# Substitutions in a minibinder against a stress-response A/B barrel protein

The target was a bacterial stress-response A/B barrel domain-containing protein.

Target sequence: MIVHIVMFKFKDESKESNIKEVQKRLNALVTLIHELKFMEVGVNFTDSDRAFDLCLYSTFESKEDMAIYAIHPEHLKVVELIKTVTLESKVVDYIL

Starting binder sequence: GLEERLKKETEEFIKKLEEAETGDELIEIVREFREEFGEGSEIKEKFIEEFVRSLYEVLKNRMSKEEQKKVLQDPEFMSDIRELLEDV

A model of the two together, with the target as the first chain:
Amino acid sequence: MIVHIVMFKFKDESKESNIKEVQKRLNALVTLIHELKFMEVGVNFTDSDRAFDLCLYSTFESKEDMAIYAIHPEHLKVVELIKTVTLESKVVDYIL
Amino acid sequence: GLEERLKKETEEFIKKLEEAETGDELIEIVREFREEFGEGSEIKEKFIEEFVRSLYEVLKNRMSKEEQKKVLQDPEFMSDIRELLEDV
């Protein structure tokens, strides 16, 4: 099982509404992309200079499935939005 | 200008994708595109999207399952894709 985790820091402009929109679109991907087996999207509740704003936890059956997800047209639509509303992201991928 | 140059270069890369016959060719074309477009500015993002949409089409619709697996298993392919699209 492949685990893909990404944390995002959002721009200040329209931050709360943009977080909700990104969360909604990421959650929808599990119904649109067969290779994506699980998606959980959490919104940070702590107030810290080190804190990011939103985290996704996703799983795939294989690295090949994760690669298809990365280039999938539905994923690209979400990537386009994320690039306009976020400042940075960090990723961890691991095998269970 | 810069935008028009990037458009022409992207069209050339998309033509290479459409003419590719093997997964190894796709892997190399993606590497070359990443070398040109991977260190990004905002202006490159729409061209990266166009390239990746064409890549998906070619890979899924023009390549055999064996060639698809070769591409998708290649760690350099995944690295190049992540540099182009960032981590999402």

All structures and changes in binding described here were computed predictions, with nothing measured in the lab.

## Helix 3 and the C-terminal region

The first mutant was Y56M/D87G. Binder Y56, on helix 3, lay against target I71, H72 and P73, while D87, in the binder's tail, touched target V91 and made a backbone hydrogen bond to target S89. The pair was predicted to weaken binding greatly, so the start remained the running best. M56 kept only I71, and G87 had no steady contact. Binder Q73 also lost its hold on target E64, and binder V88 its backbone hydrogen bond to target H4. Either substitution could have caused this wider loosening.

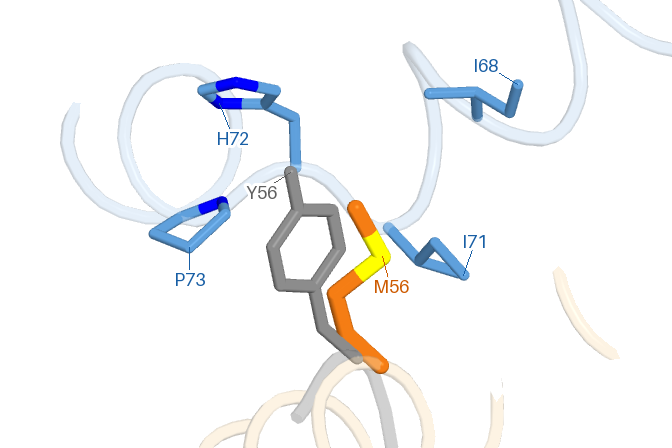
Y56M beside target I68, I71, H72 and P73, with the old side chain in gray, the new one in orange and target residues in blue. The close-ups each come from a single predicted structure, whose polar contacts are dashed; only those that persist from model to model count as bonds in the text.

Y56Q/L85V changed the same tyrosine together with a helix 5 leucine that rested on target L76. Predicted binding was much weaker than for the start, and both were dropped. Q56 reached only target I71, whereas V85 touched target L76 and V79. The lost contacts with H72 and P73 made position 56 the likelier cause, although valine's poorer fit to helices could have contributed.

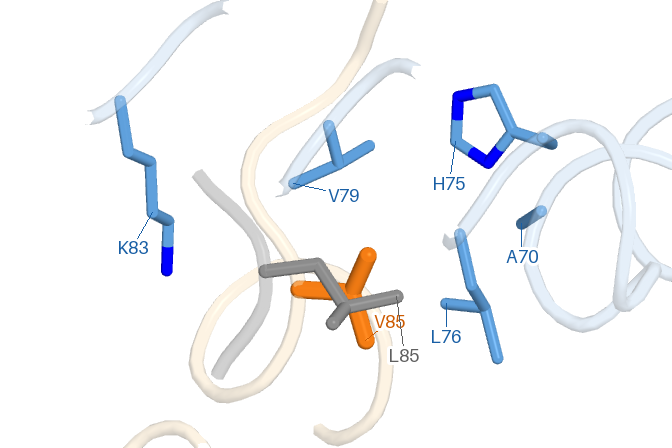
L85V with target A70, H75, L76, V79 and K83.

E45F replaced a helix 3 glutamate that only grazed target K83. This substitution was predicted to strengthen binding, and the mutant became the running best. F45 lay against target V79, E80 and K83. The ring probably helped by covering the valine and the hydrocarbon portions of the two charged side chains, and removing a negative charge near E80 may also have been useful.

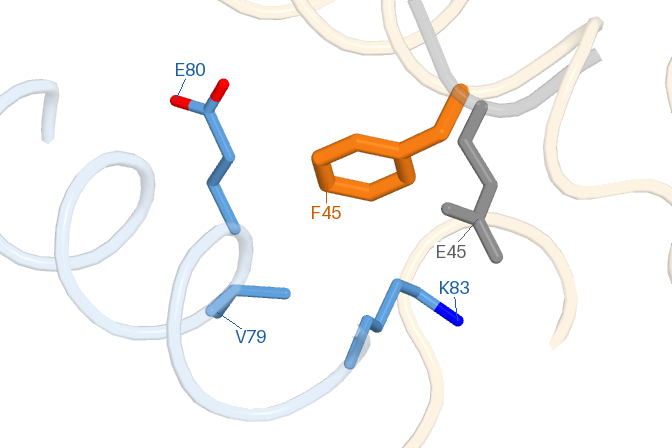
E45F with target V79, E80 and K83.

Q73Y/R82Y altered two polar contacts. Q73, on helix 4, touched and hydrogen-bonded to target E64, and R82, on helix 5, formed a salt bridge with target D93. The mutant was predicted to weaken binding and was set aside. Y73 still touched E64 without the hydrogen bond, and Y82 leaned on target M66 in place of the bridge. Binder D87 also sat close to the like-charged D93. These changes plausibly outweighed a new salt bridge from binder E42 to target K11, though neither tyrosine was tested alone.

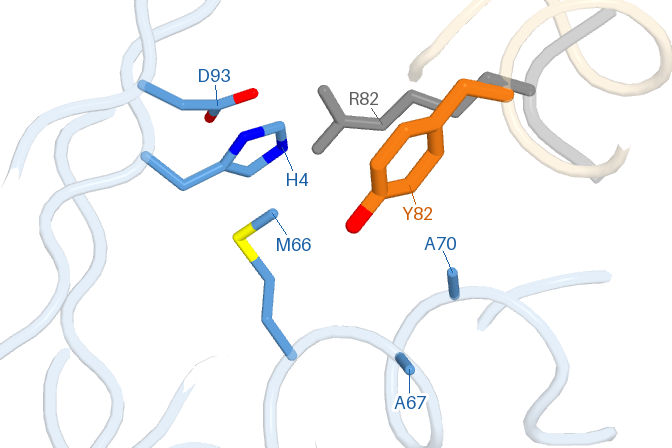
R82Y with target H4, M66, A67, A70 and D93.

Next came Y56F/D87N. In the running best, Y56 contacted target I68, I71, H72 and P73, and D87 touched target V91. Predicted binding was about the same, so the pair was not kept. F56 retained I71, H72 and P73, N87 made no steady contact, and binder M78 picked up target A70. The ring alone seemed able to do most of the tyrosine's work.

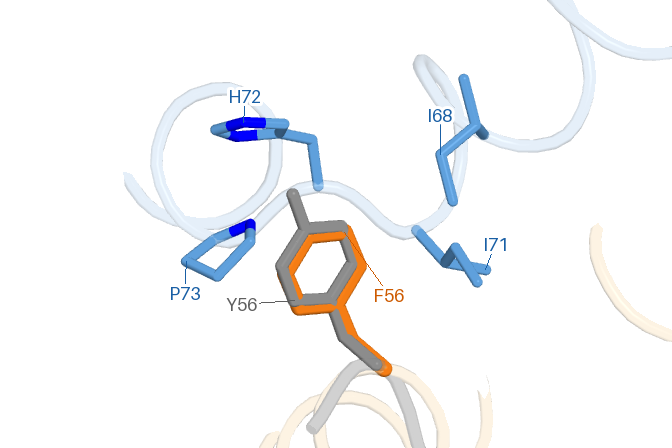
Y56F, from the double mutant, with target I68, I71, H72 and P73.

Y56F was then made alone, removing just the hydroxyl from the ring on that same patch. It left predicted binding essentially unchanged, and tyrosine stayed. F56 again lost target I68 but held the other three residues, while binder E49 gained target L76 and binder M78 gained target A70. The hydroxyl thus appeared dispensable, and comparison with the previous mutant suggested that D87N had cost little.

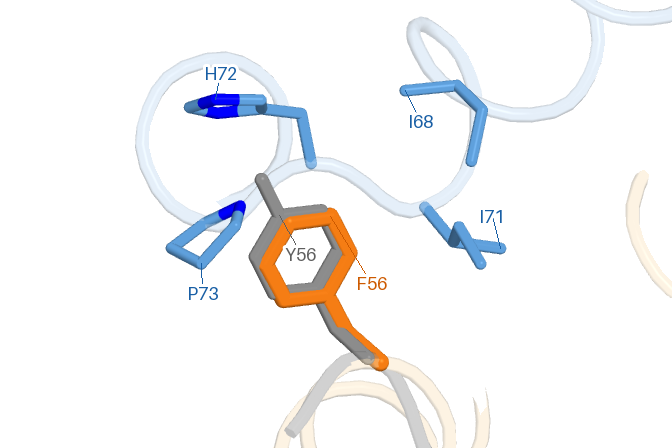
Y56F alone with target I68, I71, H72 and P73.

E86D shortened a tail residue that formed a salt bridge with target K83. No appreciable change in binding was predicted, and the running best stood. D86 made the same bridge, probably because a loop and a flexible lysine could absorb the loss of one methylene group.

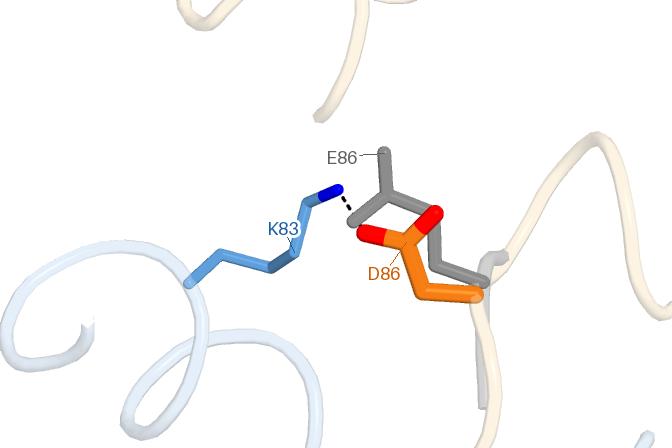
E86D with target K83.

E86W/V88I replaced that glutamate and enlarged the terminal valine, which touched target H75, V79 and I82 and made backbone hydrogen bonds to target H4 and H75. Predicted binding held level, and neither substitution was retained. W86 lay against target K83, which also gained a backbone hydrogen bond with binder L84. I88 kept both backbone bonds and contacted target F8, V79 and I82. Either the salt bridge mattered little or the new contacts made up for it.

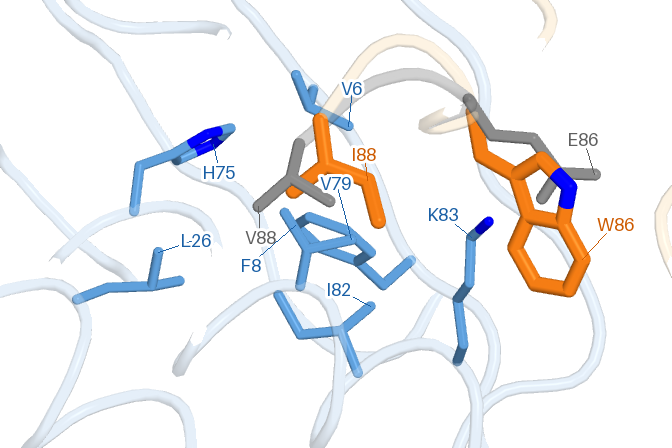
V88I and E86W with target V6, F8, L26, H75, V79, I82 and K83.

## Helices 3 and 4 along the target's helical face

L72Y/Q73S changed neighbors on helix 4. L72 sat against target E64, A67 and I68, and Q73 hydrogen-bonded to E64. Together they were predicted to strengthen binding, and both joined E45F in the running best. Y72 kept the leucine's contacts and extended to target I71, S73 touched E64 without a hydrogen bond, and binder M78 gained target A70. Broader coverage of the target helix by the ring was a plausible reason, but its effect could not be separated from the serine's.

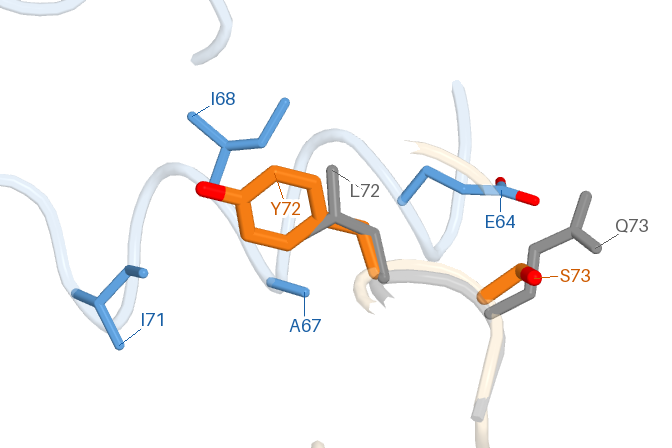
L72Y and Q73S with target E64, A67, I68 and I71.

K8E/Y56Q combined a helix 1 position that had no steady target contact with the tyrosine over target I71, H72 and P73. Binding was predicted to weaken, so the running best was unchanged. E8 likewise made no steady contact, and Q56 kept I71 and P73 but lost H72. A flexible, polar glutamine probably covered this patch less well than a flat ring, although an indirect effect of the charge reversal could not be excluded.

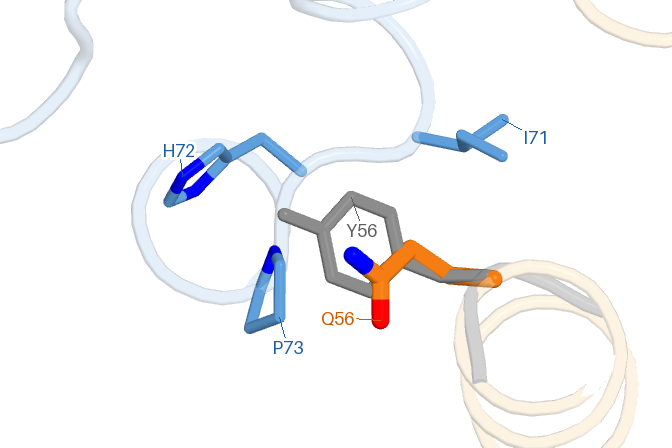
Y56Q with target I71, H72 and P73.

E49L/E86G removed two glutamates. E49, on helix 3, sat near the like-charged target E80, while E86 paired with target K83. This mutant was predicted to strengthen binding and was carried forward as the running best. L49 nestled against target L76 and E80, and G86 scarcely reached K83. Binder L85 gained a backbone hydrogen bond to K83, and binder R82 and D87 gained contacts with target V91 and S89, respectively. Meanwhile, binder F45 lost target E80 and binder V88 lost target I82. Trading charge repulsion for nonpolar contact likely helped, and glycine may also have let the tail settle differently.

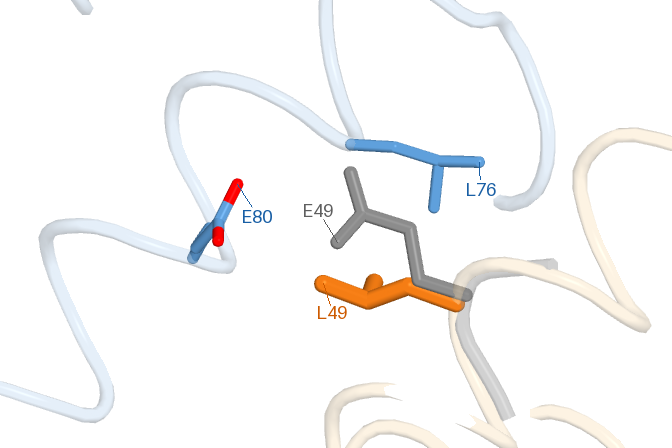
E49L with target L76 and E80.

In F37L/F45M, the first phenylalanine, on helix 2, had no steady target contact, and the second covered target V79 and K83. The prediction showed little change in binding, and both phenylalanines stayed. L37 remained out of steady contact, and M45 touched only K83. Binder E42 gained a salt bridge with target K11, while binder V88 lost its backbone bond to target H75. In this background, another sizable nonpolar side chain seemed adequate at position 45.

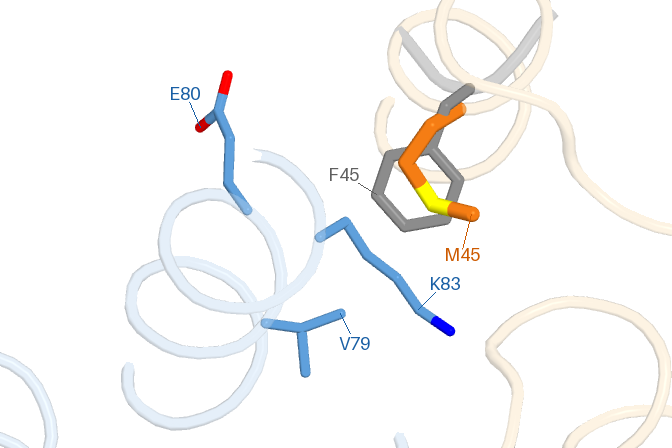
F45M with target V79, E80 and K83.

L49I/F77L changed the leucine on target L76 and E80, along with a helix 5 phenylalanine that just brushed target A67 and I71. Predicted binding was comparable to that of the running best, which was retained. I49 made the same contacts as leucine, L77 had no steady partner, and binder F45 regained target E80. Position 49 apparently accepted either branched shape, and the ring at 77 seemed to add little.

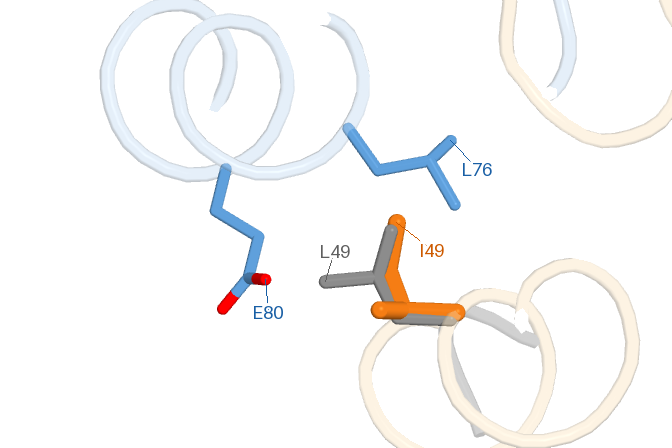
L49I with target L76 and E80.

V52M/K69R involved a helix 3 valine that touched target I71 and L76, and a helix 4 lysine that lay against target E64 in a salt bridge. The pair was predicted to leave binding much as it was and was not adopted. M52 kept only L76, R69 hardly reached E64, and binder M78 lost target A70. The contacts did not explain why these losses cost so little.

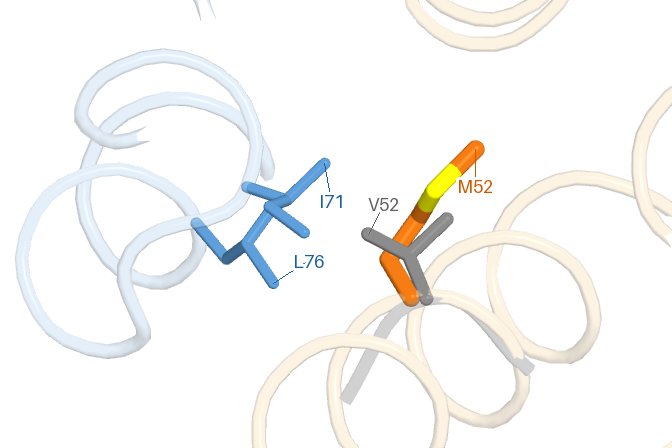
V52M with target I71 and L76.

## Helix 5 and neighboring contacts

Y56M/M78W replaced the tyrosine on target I71, H72 and P73 and the helix 5 methionine on target A67 and A70. A large weakening of binding was predicted, and the mutant was discarded. M56 held I71 and P73 but lost H72, W78 added target M66 to the two alanines, and binder V88 lost its backbone bond to target H75. Loss of the ring at 56 fitted the earlier pattern, though the bulky tryptophan might also have disturbed the fit.

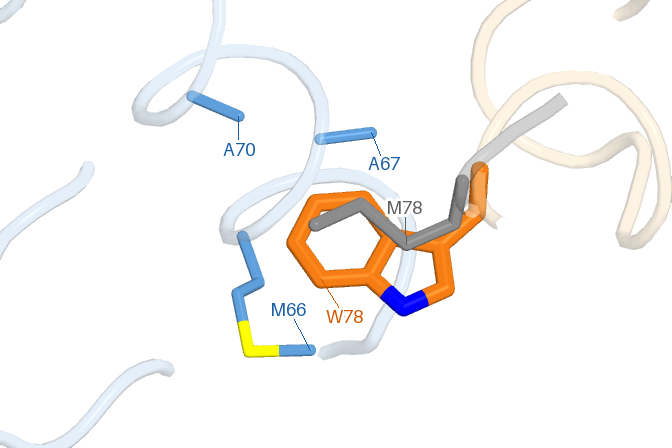
M78W with target M66, A67 and A70.

K69N/S73L changed two binder residues that touched target E64, the lysine through a salt bridge. Predicted binding barely moved, so neither was kept. N69 only skimmed E64, while L73 stayed against it. Binder F77 gained target A67 and I71, but binder Y72 lost I71 and binder L85 lost its backbone bond to target K83. As with K69R, the result suggested that the bridge to E64 was not essential.

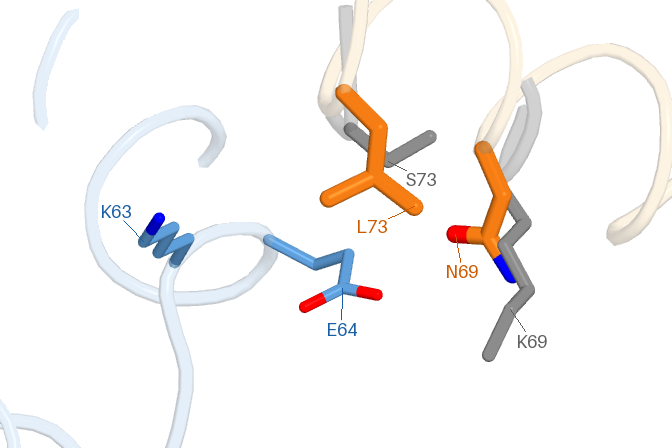
S73L and K69N with target K63 and E64.

L85D put a charge in place of the helix 5 leucine that rested on target L76 and made a backbone hydrogen bond to target K83. It was predicted to weaken binding, and leucine stayed. D85 made only glancing contact with target A70, L76 and V79. Binder R82 lost target V91 and binder D87 lost its hold on target S89, although binder M78 gained target M66 and binder V88 gained target F8 and a backbone bond to target Y69. A short carboxylate probably suited this nonpolar patch poorly and shifted the adjoining tail.

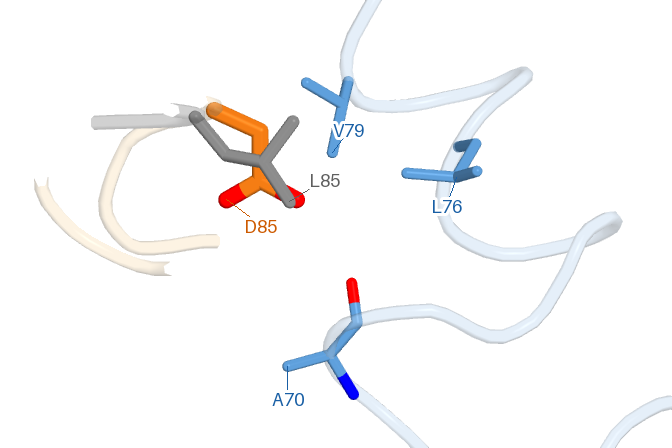
L85D with target A70, L76 and V79.

## The whole interface

The best design overall carried E45F/E49L/L72Y/Q73S/E86G. It was predicted to bind far more strongly than the start, and its interface was modelled with confidence.

Its sequence: GLEERLKKETEEFIKKLEEAETGDELIEIVREFREEFGEGSEIKFKFILEFVRSLYEVLKNRMSKEEQKKVYSDPEFMSDIRELLGDV

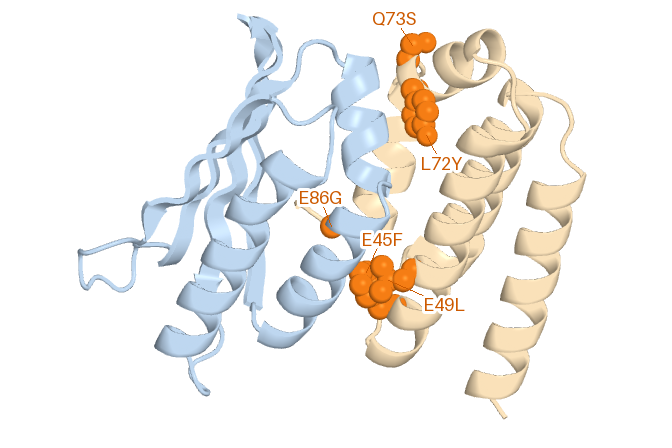
The whole final complex, with the target in pale blue, the binder in pale orange and side chains that differ from the start as orange spheres.

The predictions favored nonpolar coverage of the target's helical face. At binder position 56 that meant an aromatic ring, tyrosine or phenylalanine, over target I71, H72 and P73. At 45 they favored a large nonpolar residue near target V79 and K83, and at 85 a leucine on target L76. Leucine or isoleucine suited position 49 beside target L76 and E80, and tyrosine suited 72 along the target helix from E64 to I71, although both gains came with a second substitution.

Around this core, the best design kept binder R82 paired with target D93, plus backbone hydrogen bonds from its C-terminal residues to target H4, H75, K83 and S89. Binder positions 69, 73 and 86 accepted varied side chains, and the salt bridges at 69 and 86 appeared optional.

The predictions argued against acidic residues at binder positions 45 and 85, and probably at 49. They also disfavored every mutant with methionine or glutamine at 56, though none tested that substitution alone. More tentatively, they cautioned against giving up the arginine at 82.